Q: A lysine on one helix of the target, a bacterial DUF4376 domain-containing protein, lies against two loops of a nanobody. What surrounds it, given these sequences?

Target: MIHYDFKPSKLEANGNGSYTYRWDIQEVQVENHFGEAGDNEQTEAGQTTKWTCNEVVVWGMVTNDKLKKAVITHLWDSDKEAKIVNDYNAAQLGILTERSATDDYKEYLQKRKAIKEMIDNDCKELNIIL

Starting nanobody: QVQLQESGGGLVQAGGSLRLSCAASERISFNYSMGWFRQAPGREREFLAQINLLFDTTYYAESVKDRTTISRDNAKNTVYLEMNNLNADDTGIYFCAAGETSGELGSGRTDYWGQGTQVTVSS

The predicted pose of the binder on its target:
């Protein structure tokens, strides 16, 4: 989770041929009395507005498929993805008896679908071809 | 209609820990967050923690973030609250909540509330 002092844009051109795509952008209040050596504020710290989000970097032309791949790979690296699929297959073959293997795979597929729908909606707002 | 059921409350010693569970009667949409609130006698309900069900992003109230963990069990539709180093000020009724507004769970955007579970911290 990344913090900003201002509301970040959903898509930002970085100027080097890459773009930053952001999702789950939230305004939050954080207490700031831990942050600074030499800070003269000795009273109870006030809350400071910050913005949190998730983000990934993509290179070259931004496309719907590229964003989907980047976000999904960010959330489930290849080892995580392989484990989920392998555990499901092992459960179907009777090698693994954990009931969670099937539920985990179903949840993964449901989350993957929801992420793709979110990105489709963001692409519509950003005028990126679906 | 989704029902939220808290468990794990009761009497806890000062300096001890609690682990609360919130089970949902059915799967809650991934567009939702689940979270925890508490209410001491004579006080307003206080936000503690929440987790976004799609991204597993967590948010904590500053007053408790150093000793509090919210987590989720993917298989059980269950969210947990762990809180350490308890003191008398942690006594109250602990509520599970769910709502579409992830970072700003509160009375206006919370769709579901549990009935609450009592936590009492003894010295």
């Amino acid at each position: 989770m990344i913090h900003y002092d201002f509301k970040p844009s959903k898509l930002e051109a970085n100027g080097n041929g890459s773009y930053t795509y952001r999702w789950d952008i939230q305004e939050v209040q954080v207490e700031n009395h831990f942050g600074e050596a030499g800070d003269n504020e000795q009273t109870e710290a006030g809350q400071t507005t910050k913005w949190t989000c998730n983000e990934v970097v993509v290179w070259g032309m931004v496309t719907n498929d590229k964003l989907k791949k980047a976000v999904i790979t960010h959330l489930w690296d290849s080892d995580k993805e392989a484990k989920i699929v392998n555990d499901y297959n092992a459960a179907q073959l009777g090698i693994l008896t954990e009931r969670s293997a099937t539920d985990d795979y179903k949840e993964y597929l449901q989350k993957r679908k929801a992420i793709k729908e979110m990105i489709d909606n963001d692409c519509k707002e950003l005028n990126i071809i679906l | 209609q989704v029902q939220l059921q808290e468990s794990g409350g009761g009497l806890v010693q000062a300096g001890g820990s609690l682990r609360l569970s919130c089970a949902a009667s059915e799967r809650i949409s991934f567009n939702y967050s689940m979270g925890w609130f508490r209410q001491a006698p004579g006080r307003e309900r206080e936000f503690l923690a929440q987790i976004n069900l799609l991204f597993d992003t967590t948010y904590y109230a500053e007053s408790v973030k150093d000793r509090t963990t919210i987590s989720r069990d993917n298989a059980k539709n269950t969210v947990y609250l762990e809180m350490n180093n308890l003191n008398a000020d942690d006594t109250g009724i602990y509520f599970c909540a769910a709502g579409e507004t992830s970072g700003e769970l509160g009375s206006g955007r919370t769709d579901y509330w549990g009935q609450g579970t009592q936590v009492t911290v003894s010295s």

A: That is the target's Lys111, numbering each chain sequentially rather than by an antibody scheme. It forms a salt bridge with the binder's Asp56 in CDR2, while the binder's Leu54 and, from CDR1, Phe30 rest against it. All structures and binding outcomes here are computed predictions, not measurements.

Q: Is the binder substitution N52Q a gain or a loss?

A: Seemingly a large loss, as modelled. Asn52 in CDR2 only grazes the target's Asp24, yet with glutamine no reliable pose emerges. The extra methylene may not fit here.

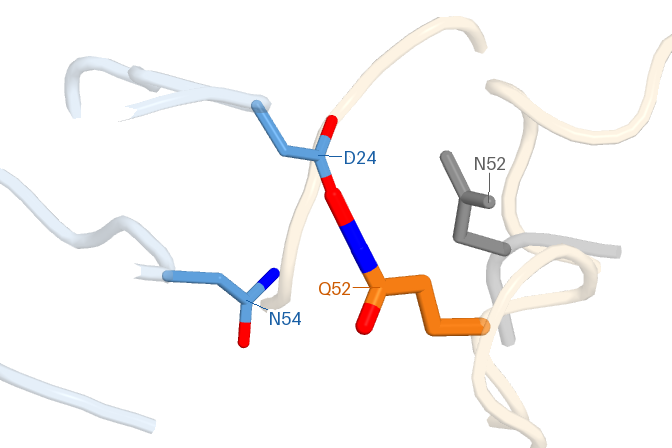
N52Q beside the target's Asp24 and Asn54, with the old side chain gray, the new one orange and target residues blue. Only one of the repeated predictions is pictured each time, with dashes for its possible hydrogen bonds; the text follows the consensus of the predictions, so the two can differ.

Q: What is the expected effect of N52Q/S102L?

A: It is expected to diminish binding. Ser102 in CDR3 starts out brushing the target's Asp24 and Gln26. The pair fares less badly than N52Q alone, but there is no dependable pose to explain why.

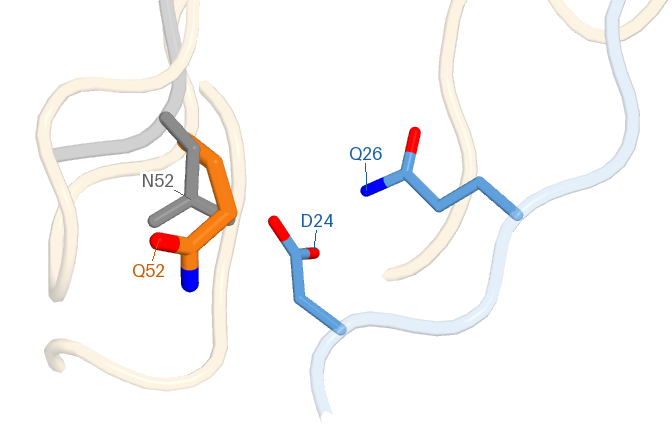
N52Q from the paired substitution, with the target's Asp24 and Gln26.

Q: Say the binder carries F55D. Gain, loss or no real change?

A: No real change is predicted, but the pose differs. Phe55 in CDR2 nestles among the target's Trp23, Asp24, Leu75, Ile115 and Met118. Aspartate leaves that largely hydrophobic patch and just reaches the target's Lys83, so the tie does not show that the patch accepts a charge. It is not kept.

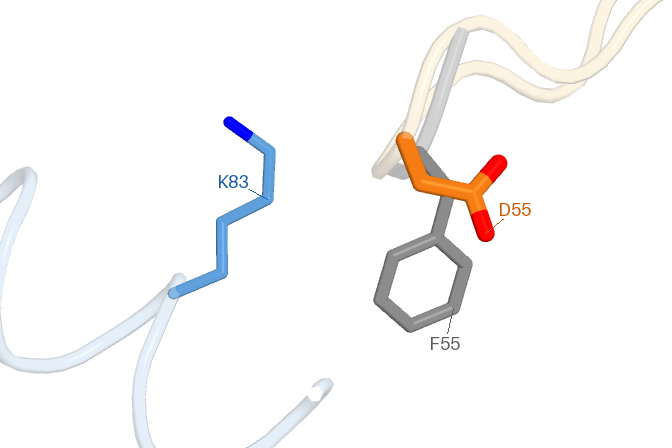
F55D near the target's Lys83, with the old binder laid onto the new pose.

Q: Does T57I help or hurt?

A: It seems to hurt badly in the prediction. Thr57 in CDR2 lies against the target's Met1, and the isoleucine variant has no convincing placement. Added bulk or the missing hydroxyl could be responsible.

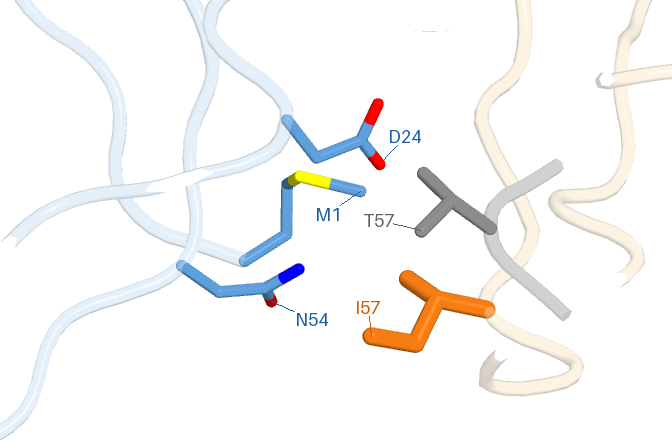
T57I with the target's Met1, Asp24 and Asn54.

Q: What should I expect from E100K?

A: Enhanced binding is expected, and this becomes the working design. Neither side chain at this CDR3 position holds a target contact. Elsewhere, the binder's Leu54 gains a backbone hydrogen bond to the target's Lys111, while Thr57 and Glu62 stop packing against the target's Met1 and Val30. The benefit may be indirect.

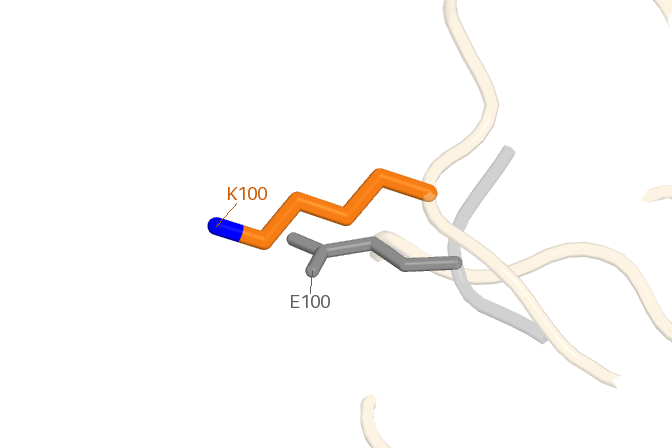
E100K, with no target residue close enough to draw.

Q: Suppose G99A is added. Any change?

A: No real change in predicted binding, so Gly99 stays. Neither residue engages the target steadily from CDR3, although the binder's Glu62 again meets the target's Val30.

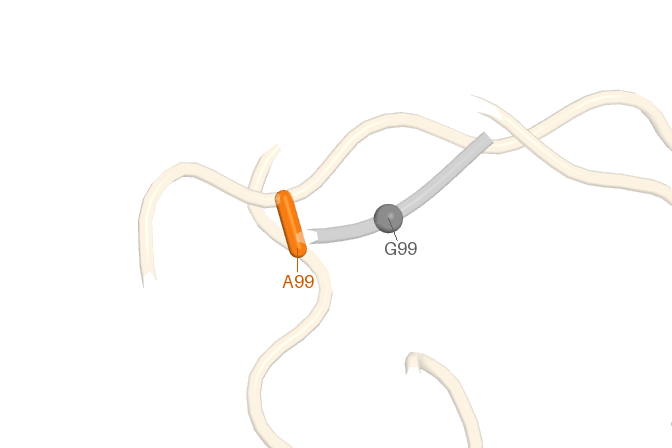
G99A, with no target residue within drawing range.

Q: Is S33T a gain or a loss?

A: Apparently a loss, as computed. Neither serine nor threonine makes a lasting target contact from this CDR1 position, so the contacts offer no explanation.

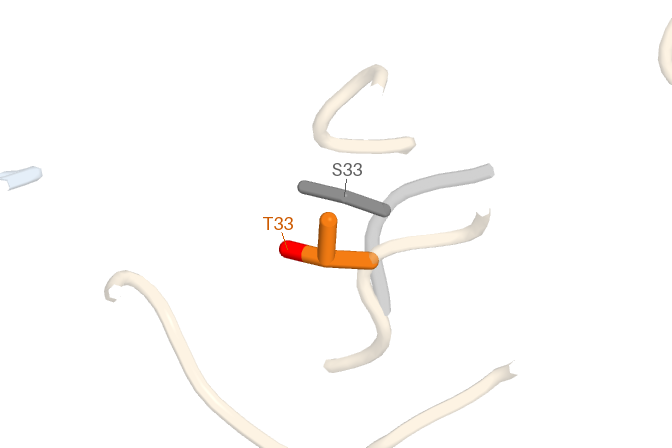
S33T, with no target residue near enough to show.

Q: What is the expected effect of T101Y?

A: It is expected to weaken binding. Thr101 in CDR3 skims the target's Gln26, whereas tyrosine leans on its Asn121. The binder's Phe30 trades the target's Ala114 for Glu107, its Asn74 leaves that glutamate, and its Leu54 loses the backbone hydrogen bond. The ring may nudge the interface out of place.

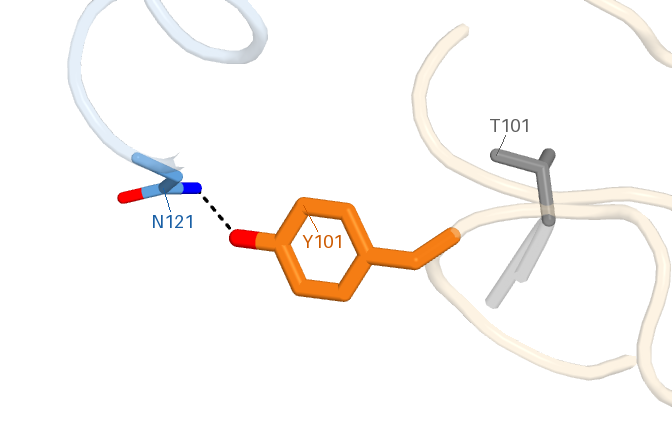
T101Y beside the target's Asn121, with the old binder laid onto the new pose.

Q: Say this step is F55N. Gain or loss?

A: A large predicted loss, with no trustworthy pose. Phe55 covers the target's Trp23, Asp24, Ile115 and Met118. Like aspartate, asparagine is probably too small and polar to hold that patch.

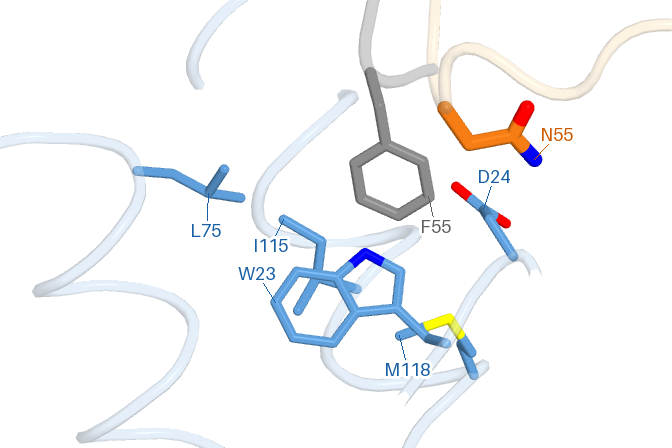
F55N with the target's Trp23, Asp24, Leu75, Ile115 and Met118.

Q: Which way does D56Y go?

A: Seemingly toward much weaker predicted binding, with no settled pose. Asp56 sits near the like charge of the target's Glu107, but its salt bridge to the target's Lys111 plausibly outweighs that. Bulky, neutral tyrosine cannot replace the pairing.

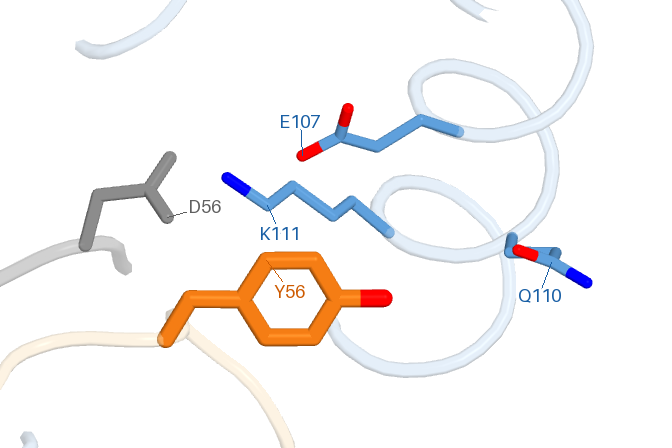
D56Y with the target's Glu107, Gln110 and Lys111.

Q: What is expected of N52R?

A: Diminished binding is expected. In the working design, Asn52 hydrogen-bonds to the target's Asp24, and arginine makes a salt bridge there instead. However, the binder's Thr57 loses its own hydrogen bond to that aspartate while regaining the target's Met1. The binder's Leu54 also loses its backbone bond, and Phe30 leaves the target's Ala114. As with glutamine, length may be the problem.

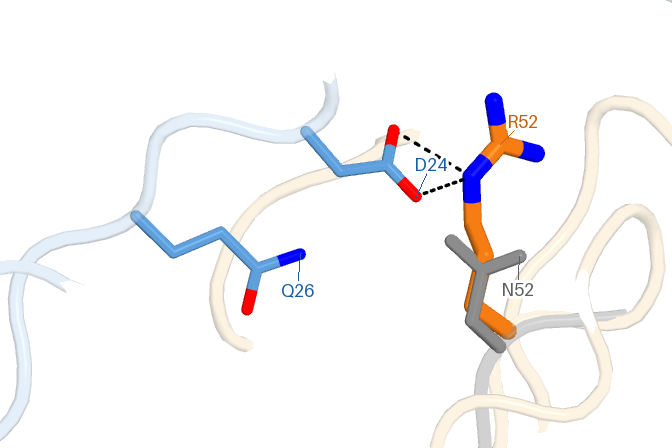
N52R with the target's Asp24 and Gln26.

Q: Suppose F55M/E104R goes in. Gain, loss or neither?

A: A predicted gain, and both join the working design. Flexible, hydrophobic Met55 keeps the target's Trp23 and Asp24, exchanging Ile115 and Met118 for Leu75. In CDR3, Glu104 grazes the target's Glu27 and Arg104 its Gln29, perhaps easing repulsion.

The binder's Asn31 now rests on the target's Ala114 and hydrogen-bonds to its backbone. The binder's Phe30 and Leu54 leave that alanine, and Phe30 picks up the target's Glu107. Neither substitution can be credited alone.

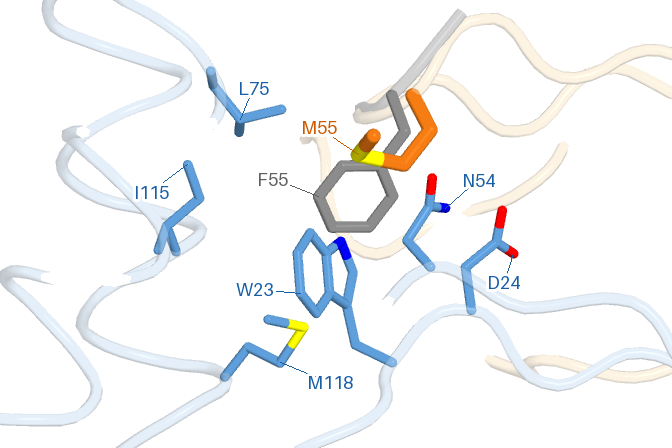
F55M with the target's Trp23, Asp24, Asn54, Leu75, Ile115 and Met118.

Q: Is F30Y a gain or a loss?

A: Seemingly neither; the prediction is a wash, and Phe30 stays. Tyrosine retains packing against the target's Gln110 and Lys111 but drops Glu107. The hydroxyl appears to add nothing.

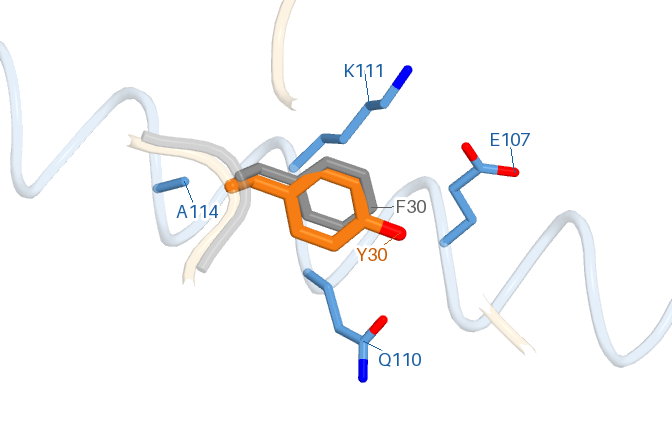
F30Y with the target's Glu107, Gln110, Lys111 and Ala114.

Q: What is the expected effect of S33T on the current working design?

A: It is expected to enhance binding, and it is kept. Ser33 brushes the target's Gln26, while threonine has no steady contact. The binder's Asp56 is no longer close to the target's Glu107, which may relieve repulsion. Since the same substitution hurts in an earlier step, its effect seems to depend on the surrounding sequence.

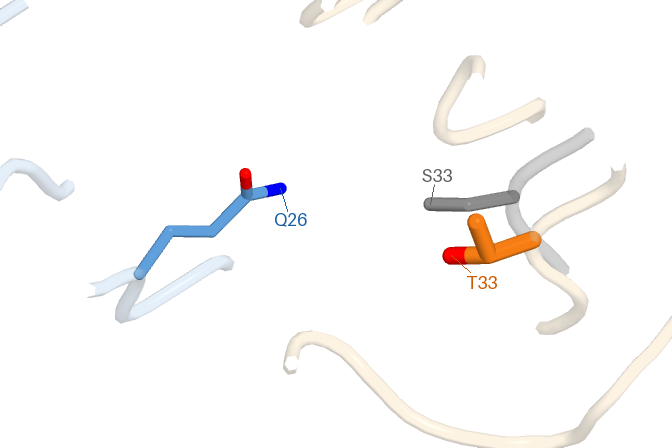
S33T near the target's Gln26.

Q: Say Y59H/S102T is added. Gain, loss or no real change?

A: A predicted loss. Tyr59 in CDR2 rests on the target's Val28; histidine keeps that and adds packing and a hydrogen bond to the target's Gln26. Thr102 preserves serine's contacts with the target's Asp24, Ile25 and Gln26. These contacts do not explain the decline, and neither substitution is isolated.

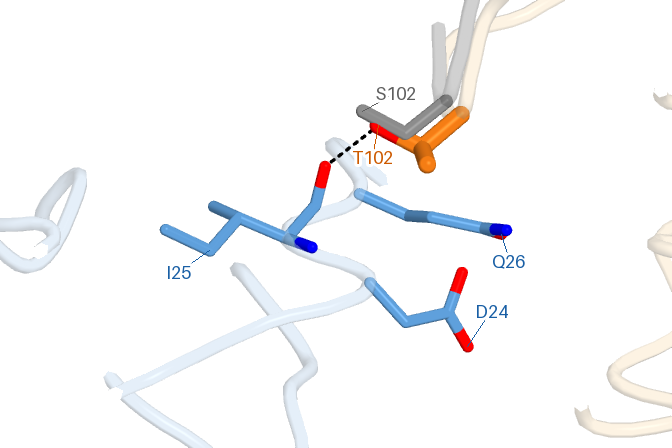
S102T with the target's Asp24, Ile25 and Gln26.

Q: Does F30V help or hurt?

A: It seems to hurt greatly, as modelled, leaving no credible pose. Phe30 spans the target's Glu107, Gln110 and Lys111. Since tyrosine is tolerated, valine probably lacks the reach and flat surface of a ring.

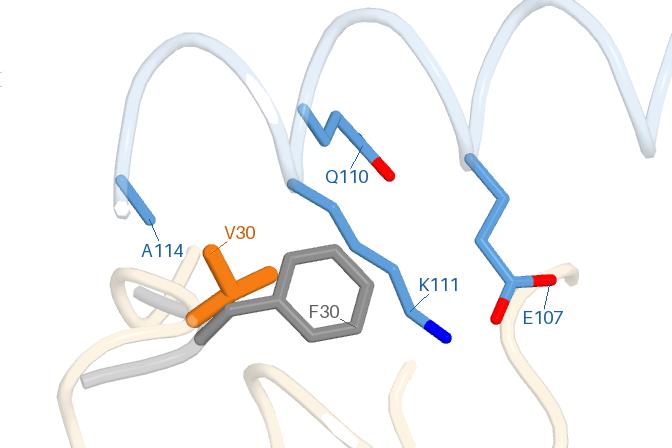
F30V with the target's Glu107, Gln110, Lys111 and Ala114.

Q: Which design comes out best overall?

A: The one carrying S33T/F55M/E100K/E104R. It is predicted to bind far better than the start, with moderate confidence in its interface.

Final nanobody: QVQLQESGGGLVQAGGSLRLSCAASERISFNYTMGWFRQAPGREREFLAQINLLMDTTYYAESVKDRTTISRDNAKNTVYLEMNNLNADDTGIYFCAAGKTSGRLGSGRTDYWGQGTQVTVSS

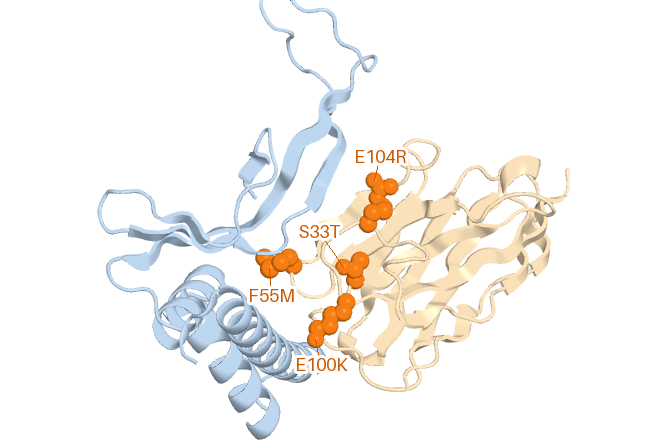
The final complex, with the target pale blue, the binder pale orange and the substituted side chains as orange spheres.

Q: What does this target want from a binder?

A: Along the target's helix, the predictions favor an aromatic ring at binder position 30, Asn31 against the target's Ala114, and Leu54 against its Lys111, Ile115 and Met118. The binder's Asp56 and Arg72 supply opposite charges for the target's Lys111 and Glu107.

Around the target's Trp23 and Asp24, they favor a sizeable hydrophobic residue at binder position 55, alongside compact hydrogen-bonding ones: Asn52, Thr57 and Ser102. Away from firm contacts, they favor the binder's Lys100, Arg104 as part of the pair with Met55, and Thr33 once that pair is present.

They argue against longer side chains at binder position 52, valine at 30, asparagine at 55, isoleucine at 57, and tyrosine at 56 or 101, even where the substitution creates a new contact.